The target was a LysR substrate-binding domain-containing protein from the Rhizobium/Agrobacterium group.

Target sequence: MHLRALPKRAIVEALIVGDIDVAITLSPITTPTVLGQLLTKVNVVAGMRKDDPLAECDVVRPEDLDARRLISYGSRAEVGANLDDALAAARRKRDLAIQIASSVGAAPLVREGLGIALVDGLVAWHGFKGLAARVIPEVDMQLAVSINNARPESRFLQLFLAALRAAI

Starting minibinder: MISRKAFLIEWLQLAFAVADDDDDDDDDDDDGAIYLSFRSLDGDGDDEEELYRAMEKIYKKALKKLNS

The two are predicted to dock like this:
């Protein structure tokens, strides 16, 4: 079993040629050969220092971020574009103080007091001491799986998908 | 003792964190994707147990990377 790092544009090719058996993404992919299936919605979270006043709230709303320095993905990244779209639906725009390419890269910046991170809620913040995450309830992404619909599912792929669907 | 359900959720969170961290070279449009291949699994014995052992190997490697 191998975890691979690939650009999203390579997912379709990798599934077709059999280099990967499944892709898990934050937005569905649908083509004639590859079928994306929505698993669940994933909230966007605000990542902050534990001593931040916003850490006293149960949730963070988009308006709570208006005067804050924001650390997040650029708009050219698919995650960043999805964040922009979700915030636009709440009549908000992101004004980034710091642009990141990786959600893990935001944690040291937040720890140094450089701002509030806006990242996907699947980031494992529990491993970062001194940091907190709060859900932004009106902003979400779509956790999806993509498989080669033209090929039989292997026994292990079937087991993995069944476990994943049961867990969410 | 953690349930397999709770382990799978934590495994997903960790796998996304590691996948994002490895993509530091060039491309901003691919953050947060997980790509899996099962071809290395033998299928001898309990297949479900073999799957979770392989997932545990990925989990331990990801924890080590994030803590370094």
């Amino acid at each position: 079993m191998h975890l691979r790092a690939l650009p999203k544009r390579a997912i379709v090719e990798a599934l077709i040629v059999g280099d990967i058996d499944v892709a898990i993404t934050l937005s569905p992919i649908t083509t004639p050969t590859v079928l994306g299936q929505l698993l669940t919605k994933v909230n966007v979270v605000a990542g902050m220092r534990k001593d931040d006043p916003l850490a006293e709230c149960d949730v963070v709303r988009p308006e709570d971020l208006d005067a804050r320095r924001l650390i997040s993905y650029g708009s050219r990244a698919e995650v960043g574009a999805n964040l922009d779209d979700a915030l636009a639906a709440a009549r908000r725009k992101r004004d980034l103080a710091i642009q990141i390419a990786s959600s893990v890269g935001a944690a040291p910046l937040v720890r140094e007091g450089l701002g509030i991170a806006l990242v996907d809620g699947l980031v494992a913040w529990h491993g970062f001491k001194g940091l907190a995450a709060r859900v932004i309830p009106e902003v979400d992404m779509q956790l999806a799986v993509s498989i080669n619909n033209a090929r039989p599912e292997s026994r292990f792929l079937q087991l993995f998908l069944a476990a994943l669907r049961a867990a969410i | 003792m953690i349930s397999r359900k709770a382990f799978l959720i934590e495994w997903l969170q960790l796998a996304f964190a590691v996948a994002d961290d490895d993509d530091d070279d060039d491309d901003d449009d691919d953050d947060g994707a997980i790509y899996l291949s099962f071809r290395s699994l033998d299928g001898d014995g309990d297949d479900e147990e073999e799957l979770y052992r392989a997932m545990e190997k990925i989990y331990k490697k990801a924890l080590k990377k994030l803590n370094s």

Every structure and every effect on binding described here was predicted by computer, not measured.

## Round 1: L8Q, L12F and I34K

Changing the binder by L8Q, L12F and I34K was predicted to be very harmful, so the starting design remained the template, the basis for further changes. Binder L8 had rested against target A163, L164 and A167, and binder L12 and I34 against target I24. The variant could not be placed reliably. Polar or oversized side chains may have suited these nonpolar surfaces poorly.

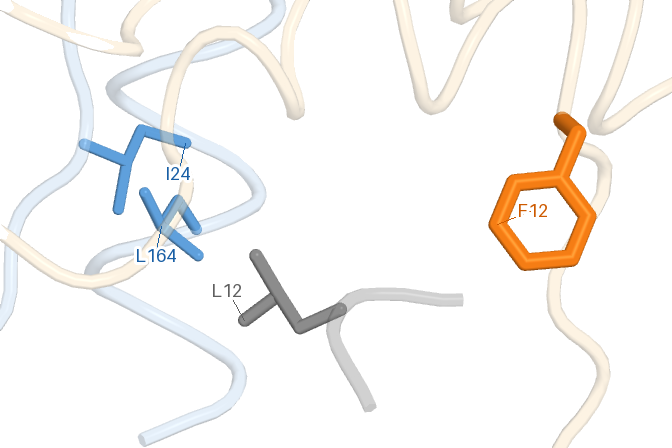
L12F near target I24 and L164, overlaid on the earlier pose, with the old side chain gray, the new one orange and target residues blue. Dashes in these pictures mark polar contacts in a single prediction; the discussion ignores those that don't recur across predictions.

## Round 2: L8M, A15R and I58V

Predicted affinity was lower with L8M, A15R and I58V, and they were dropped. In the binder's first helix, M8 kept the leucine's contacts and added target F160, while R15 only grazed target I24. In the second helix, the shorter V58 drew away from target M1 and L3. The pose shifted and binder W11 lost target M1, which may have outweighed any gain.

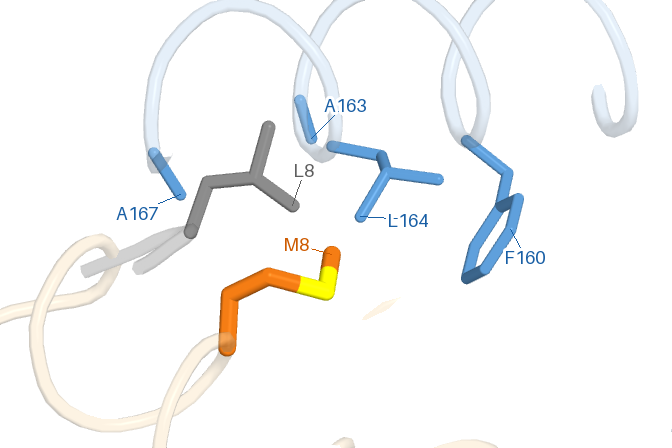
L8M with target F160, A163, L164 and A167.

## Round 3: Q13R, Y35S and D44T

Together, Q13R, Y35S and D44T were predicted to boost binding, and the variant became the template. On the binder's strand, S35 kept the backbone hydrogen bond to target R4 and still touched L6 and I20, but gave up the tyrosine's packing on R4, I11 and A23. The ring therefore seemed dispensable. Binder R13 lay against target L122 as the glutamine had, T44 made no lasting contact, and W11 gained target L3. No single change could be credited.

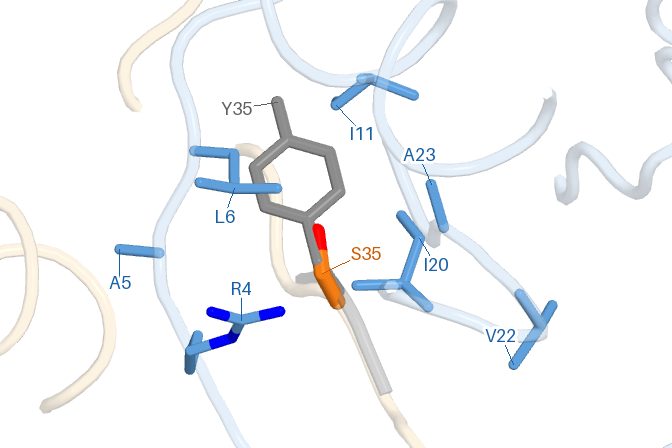
Y35S with target R4, L6, I11, I20 and A23.

## Round 4: A15I, D23E, D47W and L51F

The set A15I, D23E, D47W and L51F was computed to be strongly unfavorable and was discarded. Binder W47 still touched target R155 and F156 but could not form the aspartate's salt bridge to R155. Binder F51 added target F156, I15 settled against target L3, and E23 had no steady partner. Binder W11 lost target M1 and L3, suggesting that the added bulk disturbed existing packing.

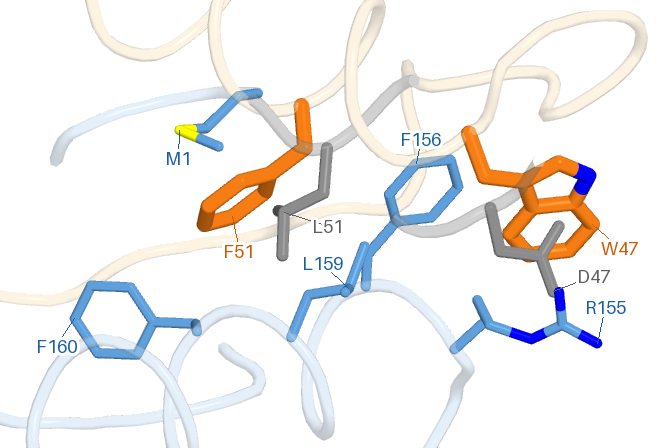
L51F and D47W with target M1, R155, F156, L159 and F160.

## Round 5: L8F, D23Q, F38L and L41F

L8F, D23Q, F38L and L41F were predicted to diminish binding, leaving the template unchanged. Binder F38, just past the strand, had nestled among target M1, D21, V22, F156, L157 and F160; leucine no longer reached F156. Binder F41 lost target M1, F8 gained target F160, and Q23 stayed clear of the target. With binder W11 also parting from target M1 and L3, this hydrophobic cluster appeared to fit less well.

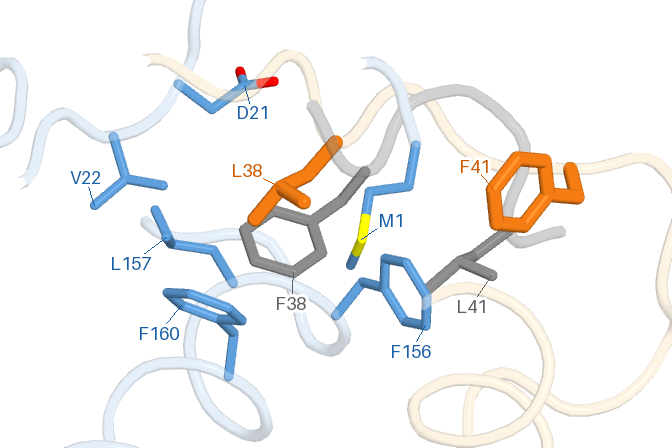
F38L and L41F with target M1, V22, F156, L157 and F160.

## Round 6: L36I, D47E and E50Q

The conservative changes L36I, D47E and E50Q were predicted to be neutral and were not kept. Binder I36 lost target L3 but preserved the backbone pairing with D21 and V22. Binder E47 maintained the salt bridge to target R155, and Q50 still lay against target F156. Either acid seemed to serve at position 47, and the charge at 50 seemed unnecessary.

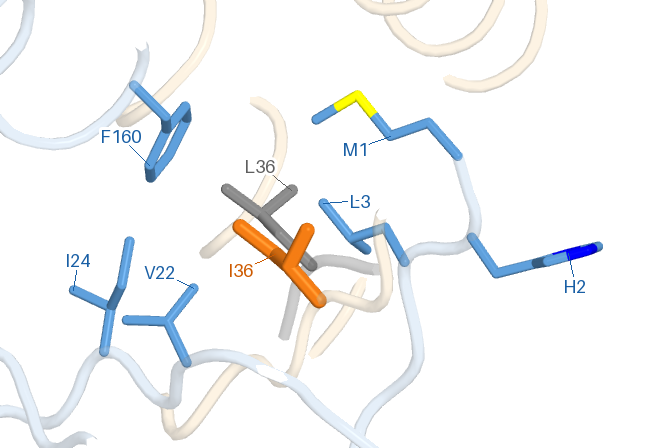
L36I with target M1, L3, V22 and F160.

## Round 7: I34V and F38L

Predicted affinity was much lower with I34V and F38L, so the template stood. Binder V34 retained both its backbone hydrogen bond and its packing with target I24. Binder L38, however, lost target V22 and F160, and binder W11 and L36 came away from target M1. Losing the aromatic ring was the likelier cause, since leucine fills less of a broad hydrophobic site.

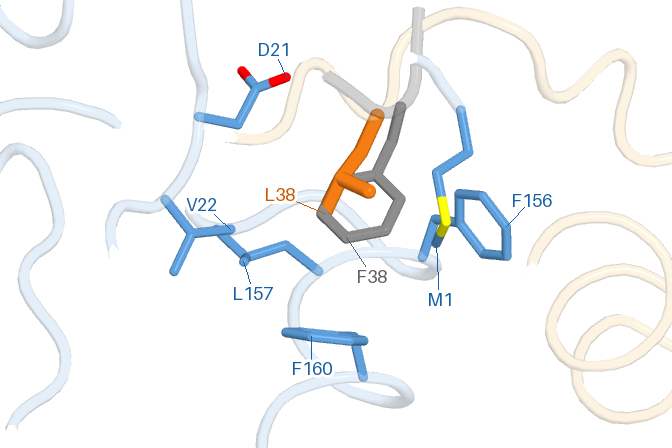
F38L with target M1, D21, V22, F156, L157 and F160.

## Round 8: E10P, R39Y and D47N

Combining E10P, R39Y and D47N was predicted to be highly deleterious, and the variant was set aside. It yielded no dependable pose. Binder R39 had hydrogen-bonded to the backbone of target G18 and D19, and binder D47 had paired with target R155. Both charges were removed, and proline at 10 could have disrupted the first helix, but these possibilities could not be separated.

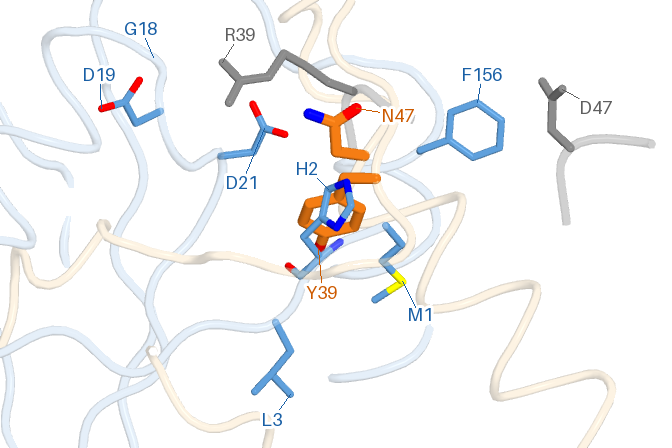
R39Y and D47N overlaid on the earlier pose, with target G18, D19, D21 and F156.

## Round 9: E10R, A17F, S37W and D47T

E10R, A17F, S37W and D47T were predicted to diminish binding sharply and went no further. Binder F17 reached target V104 and F128, W37 added packing on target H2 and I20, and R10 found no steady partner. Against those gains, binder T47 lost the salt bridge to target R155, W11 lost target M1 and L3, and L12 lost target I24. New peripheral contacts apparently could not replace these.

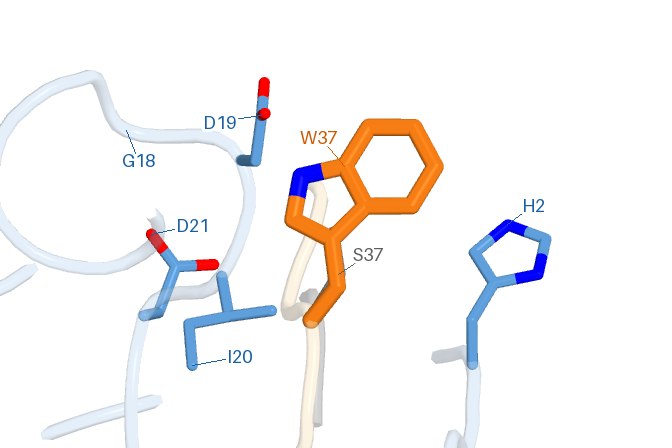
S37W with target H2, D19, I20 and D21.

## Round 10: A17I, F38G and L63V

The trio A17I, F38G and L63V was computed to be very unfavorable and was rejected. No trustworthy complex emerged. Binder A17 and L63 had only brushed the target, whereas F38 had been extensively packed. Glycine would leave that site empty and make the backbone more flexible, so F38G was the main suspect.

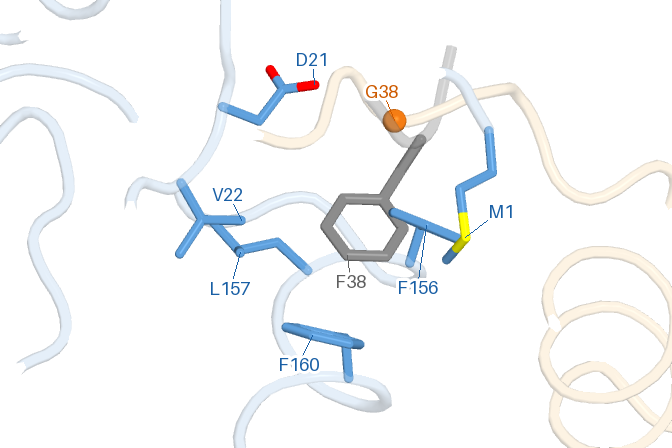
F38G with target M1, D21, V22, F156, L157 and F160.

## Round 11: D31A and A33T

D31A and A33T were predicted to be beneficial, and both entered the template. In the binder's acidic loop, D31 had merely skimmed target A101, whereas alanine packed against target Y73. On the strand, T33 turned glancing contacts into packing on target I11 and T25 and a hydrogen bond to the backbone of L6. Threonine suits strands and offers both a methyl and a hydroxyl, which may explain the fit, although the two changes were not tested apart.

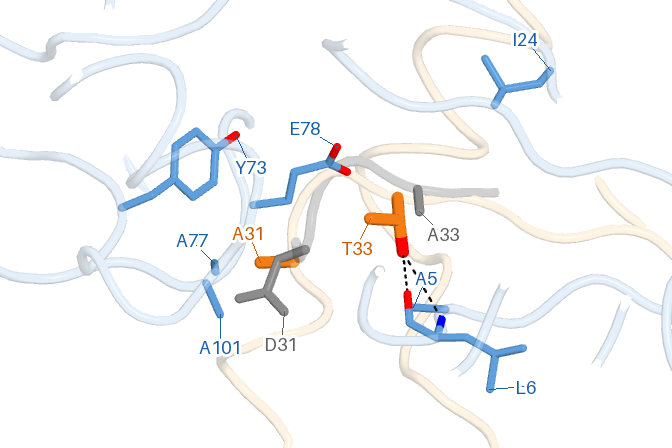
A33T and D31A with target A5, L6, I24, Y73 and A101.

## Round 12: A15M, D24E and I34V

A15M, D24E and I34V were predicted to be harmless but no improvement, and were not adopted. Binder M15 touched target L3 as alanine had, and E24 remained off the interface. Binder V34 lost side-chain packing on target L3 and I24 while holding the backbone hydrogen bond to I24. This tolerance of valine pointed further toward F38L as the problem in round 7.

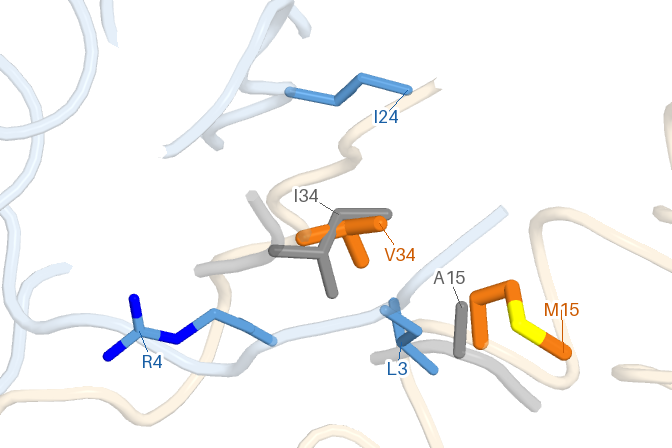
I34V and A15M with target L3, R4 and I24.

## Round 13: L12K, G43A and L51V

With L12K, G43A and L51V, predicted affinity was far lower, and the template was retained. The variant's position on the target was uncertain. Binder L12 had packed on target I24, L51 had covered target L159 and F160, and G43 had just grazed target F156. Burying a lysine charge and shortening the side chain at 51 could each have been costly.

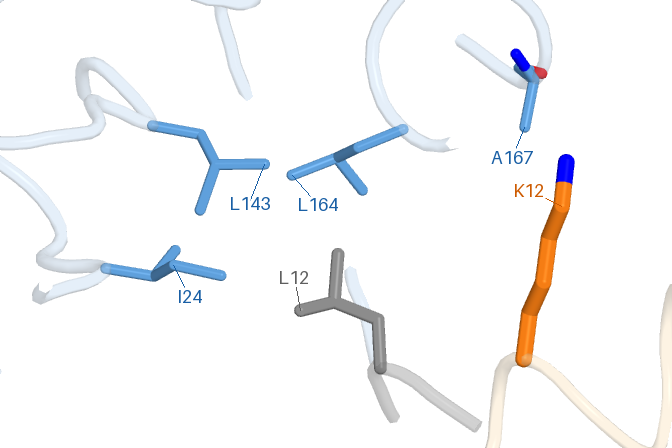
L12K overlaid on the earlier pose, with target I24, L143, L164 and A167.

## Round 14: W11V, A15H, L36W and L41Y

The changes W11V, A15H, L36W and L41Y were predicted to be severely harmful and were abandoned. The model gave no convincing pose. Binder W11, L36 and L41 had all converged on target M1, with A15 against target L3. Removing one large ring and introducing others nearby probably spoiled the shape of this cluster.

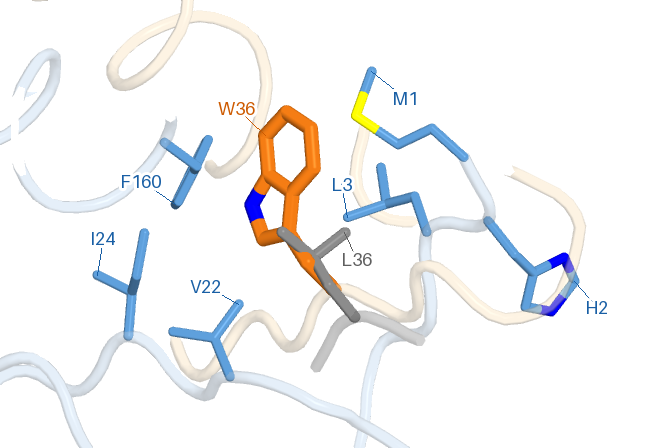
L36W with target M1, L3, V22 and F160.

## Round 15: F38L and L41I

The pair F38L and L41I was computed to be unfavorable and was not carried forward. Binder L38 fell short of target F156, and I41 lost the leucine's hold on target M1 and F156. Binder W11 and L36 also lost target M1. Every variant with F38L had now fared worse than its template, though that change was never made alone.

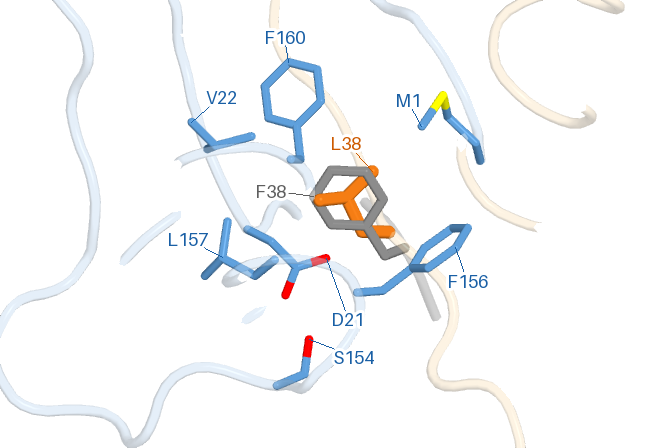
F38L with target M1, V22, F156, L157 and F160.

## Round 16: A15E, D29A and L66Q

A15E, D29A and L66Q were predicted to be neutral, and the template stayed as it was. Binder A29 gave up the aspartate's salt bridge to target R9 and its packing on P7 and R76. Binder E15 and Q66 still touched target L3 and V104, respectively. The salt bridge may have mattered little, or been offset as binder F16 regained target L26 and D30 hydrogen-bonded to the backbone of target K8.

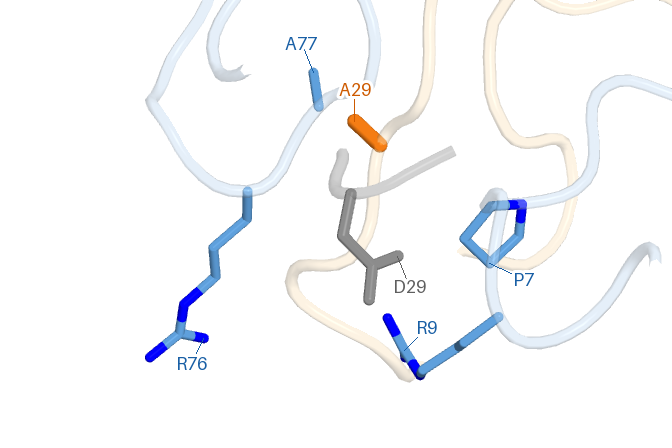
D29A with target P7, R9, R76 and A77.

## Round 17: T33F and S35Y

Introducing T33F and S35Y was predicted to be strongly deleterious, and neither was kept. Binder F33 added target K8 but lost the threonine's hydrogen bond to target L6. The restored Y35 bonded to that backbone instead and spread over target R4, A5, I11 and A23. The broader contact did not explain the outcome; two rings on the same face of the strand may have crowded it. The result agreed with round 3 in favoring serine.

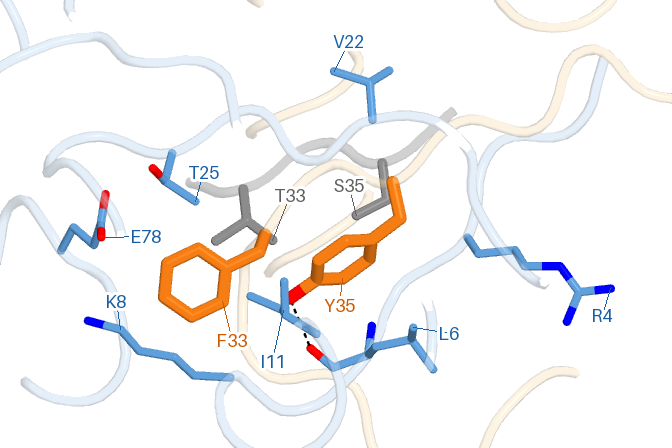
S35Y and T33F with target R4, L6, K8, I11 and T25.

## Round 18: A19L, D30F, T33L and D47F

A19L, D30F, T33L and D47F were predicted to diminish binding and were left behind. Binder F30 touched the same target residues as the aspartate, and L33 extended to target P7, K8 and E78. However, binder L19 lost a backbone hydrogen bond to target A5, L33 the hydrogen bond to target L6, and F47 the salt bridge to target R155. Hydrophobic bulk seemed a poor exchange for these polar links.

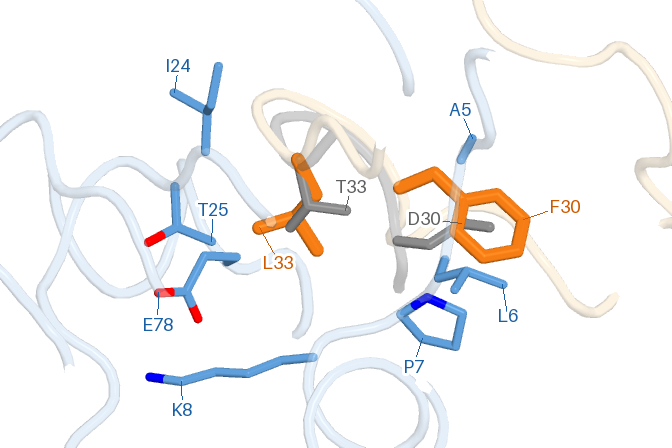
T33L and D30F with target A5, L6, P7, K8, T25 and E78.

## Round 19: L8M, D30A, I34V and I58L

The combination of L8M, D30A, I34V and I58L was predicted to be helpful and became the template. Binder M8 again added target F160, and A30 kept target A5, L6 and P7 without carrying a charge. Binder V34 lost side-chain contact with target I24, and L58 lost target L3 but held M1. Binder D20 gained a backbone hydrogen bond to target A5, and D22 a salt bridge to target R4. L8M and I34V had both appeared in poorer variants, so the gain could be assigned only to the set.

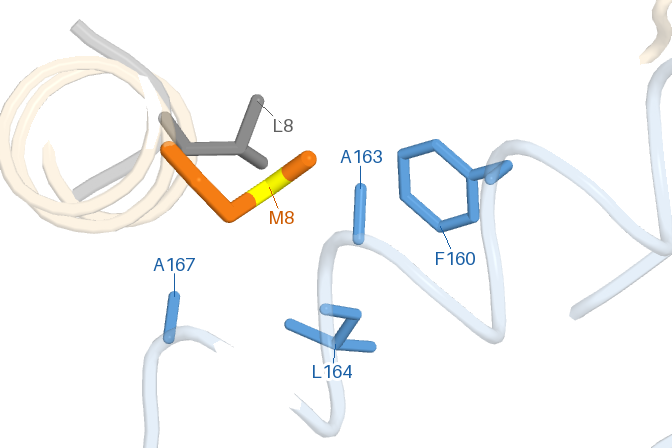
L8M with target F160, A163, L164 and A167.

## What the predictions favored

The best design came from round 19 and carried L8M, Q13R, D30A, D31A, A33T, I34V, Y35S, D44T and I58L. Its modelled interface was confident, and its predicted affinity was much higher than that of the starting design.

Final minibinder: MISRKAFMIEWLRLAFAVADDDDDDDDDDAAGTVSLSFRSLDGTGDDEEELYRAMEKLYKKALKKLNS

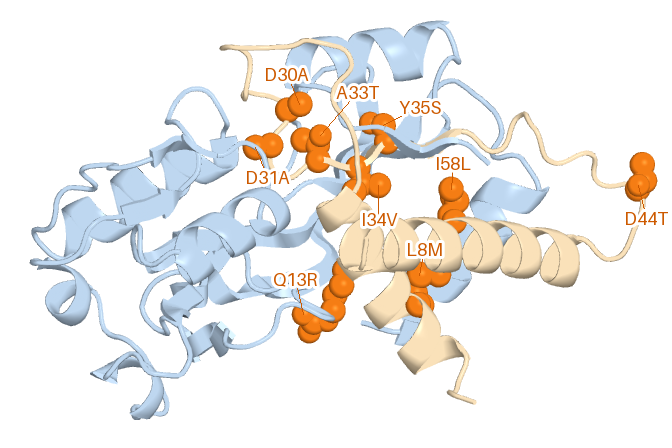
The final complex, with the target pale blue, the binder pale orange and side chains that differ from the start as orange spheres.

The predictions favored a binder strand, positions 34 to 37, paired through its backbone with target H2, R4, D21, V22 and I24. Compact side chains suited it: threonine at 33, valine or isoleucine at 34, serine at 35, and leucine or isoleucine at 36.

Around that strand, they favored close hydrophobic packing over target M1, L3, F156 and F160, supplied by binder W11, F38, L41 and L51. Loss of the contact between binder W11 and target M1 repeatedly accompanied poorer outcomes. The first helix did best with methionine or leucine at 8 and leucine at 12, alongside F16, which covered target I24, L26, L122 and L143 throughout the starting and final models.

An acid at binder position 47, facing target R155, was preferred, although the final model showed packing there without the salt bridge. Alanine suited loop positions 30 and 31, and position 15 tolerated methionine or glutamate. Because changes always came in groups, these preferences remained inferences. The predictions argued against shrinking F38, placing lysine at 12 or 34, removing the charge at 47, and adding large rings to the strand merely to touch more of the target.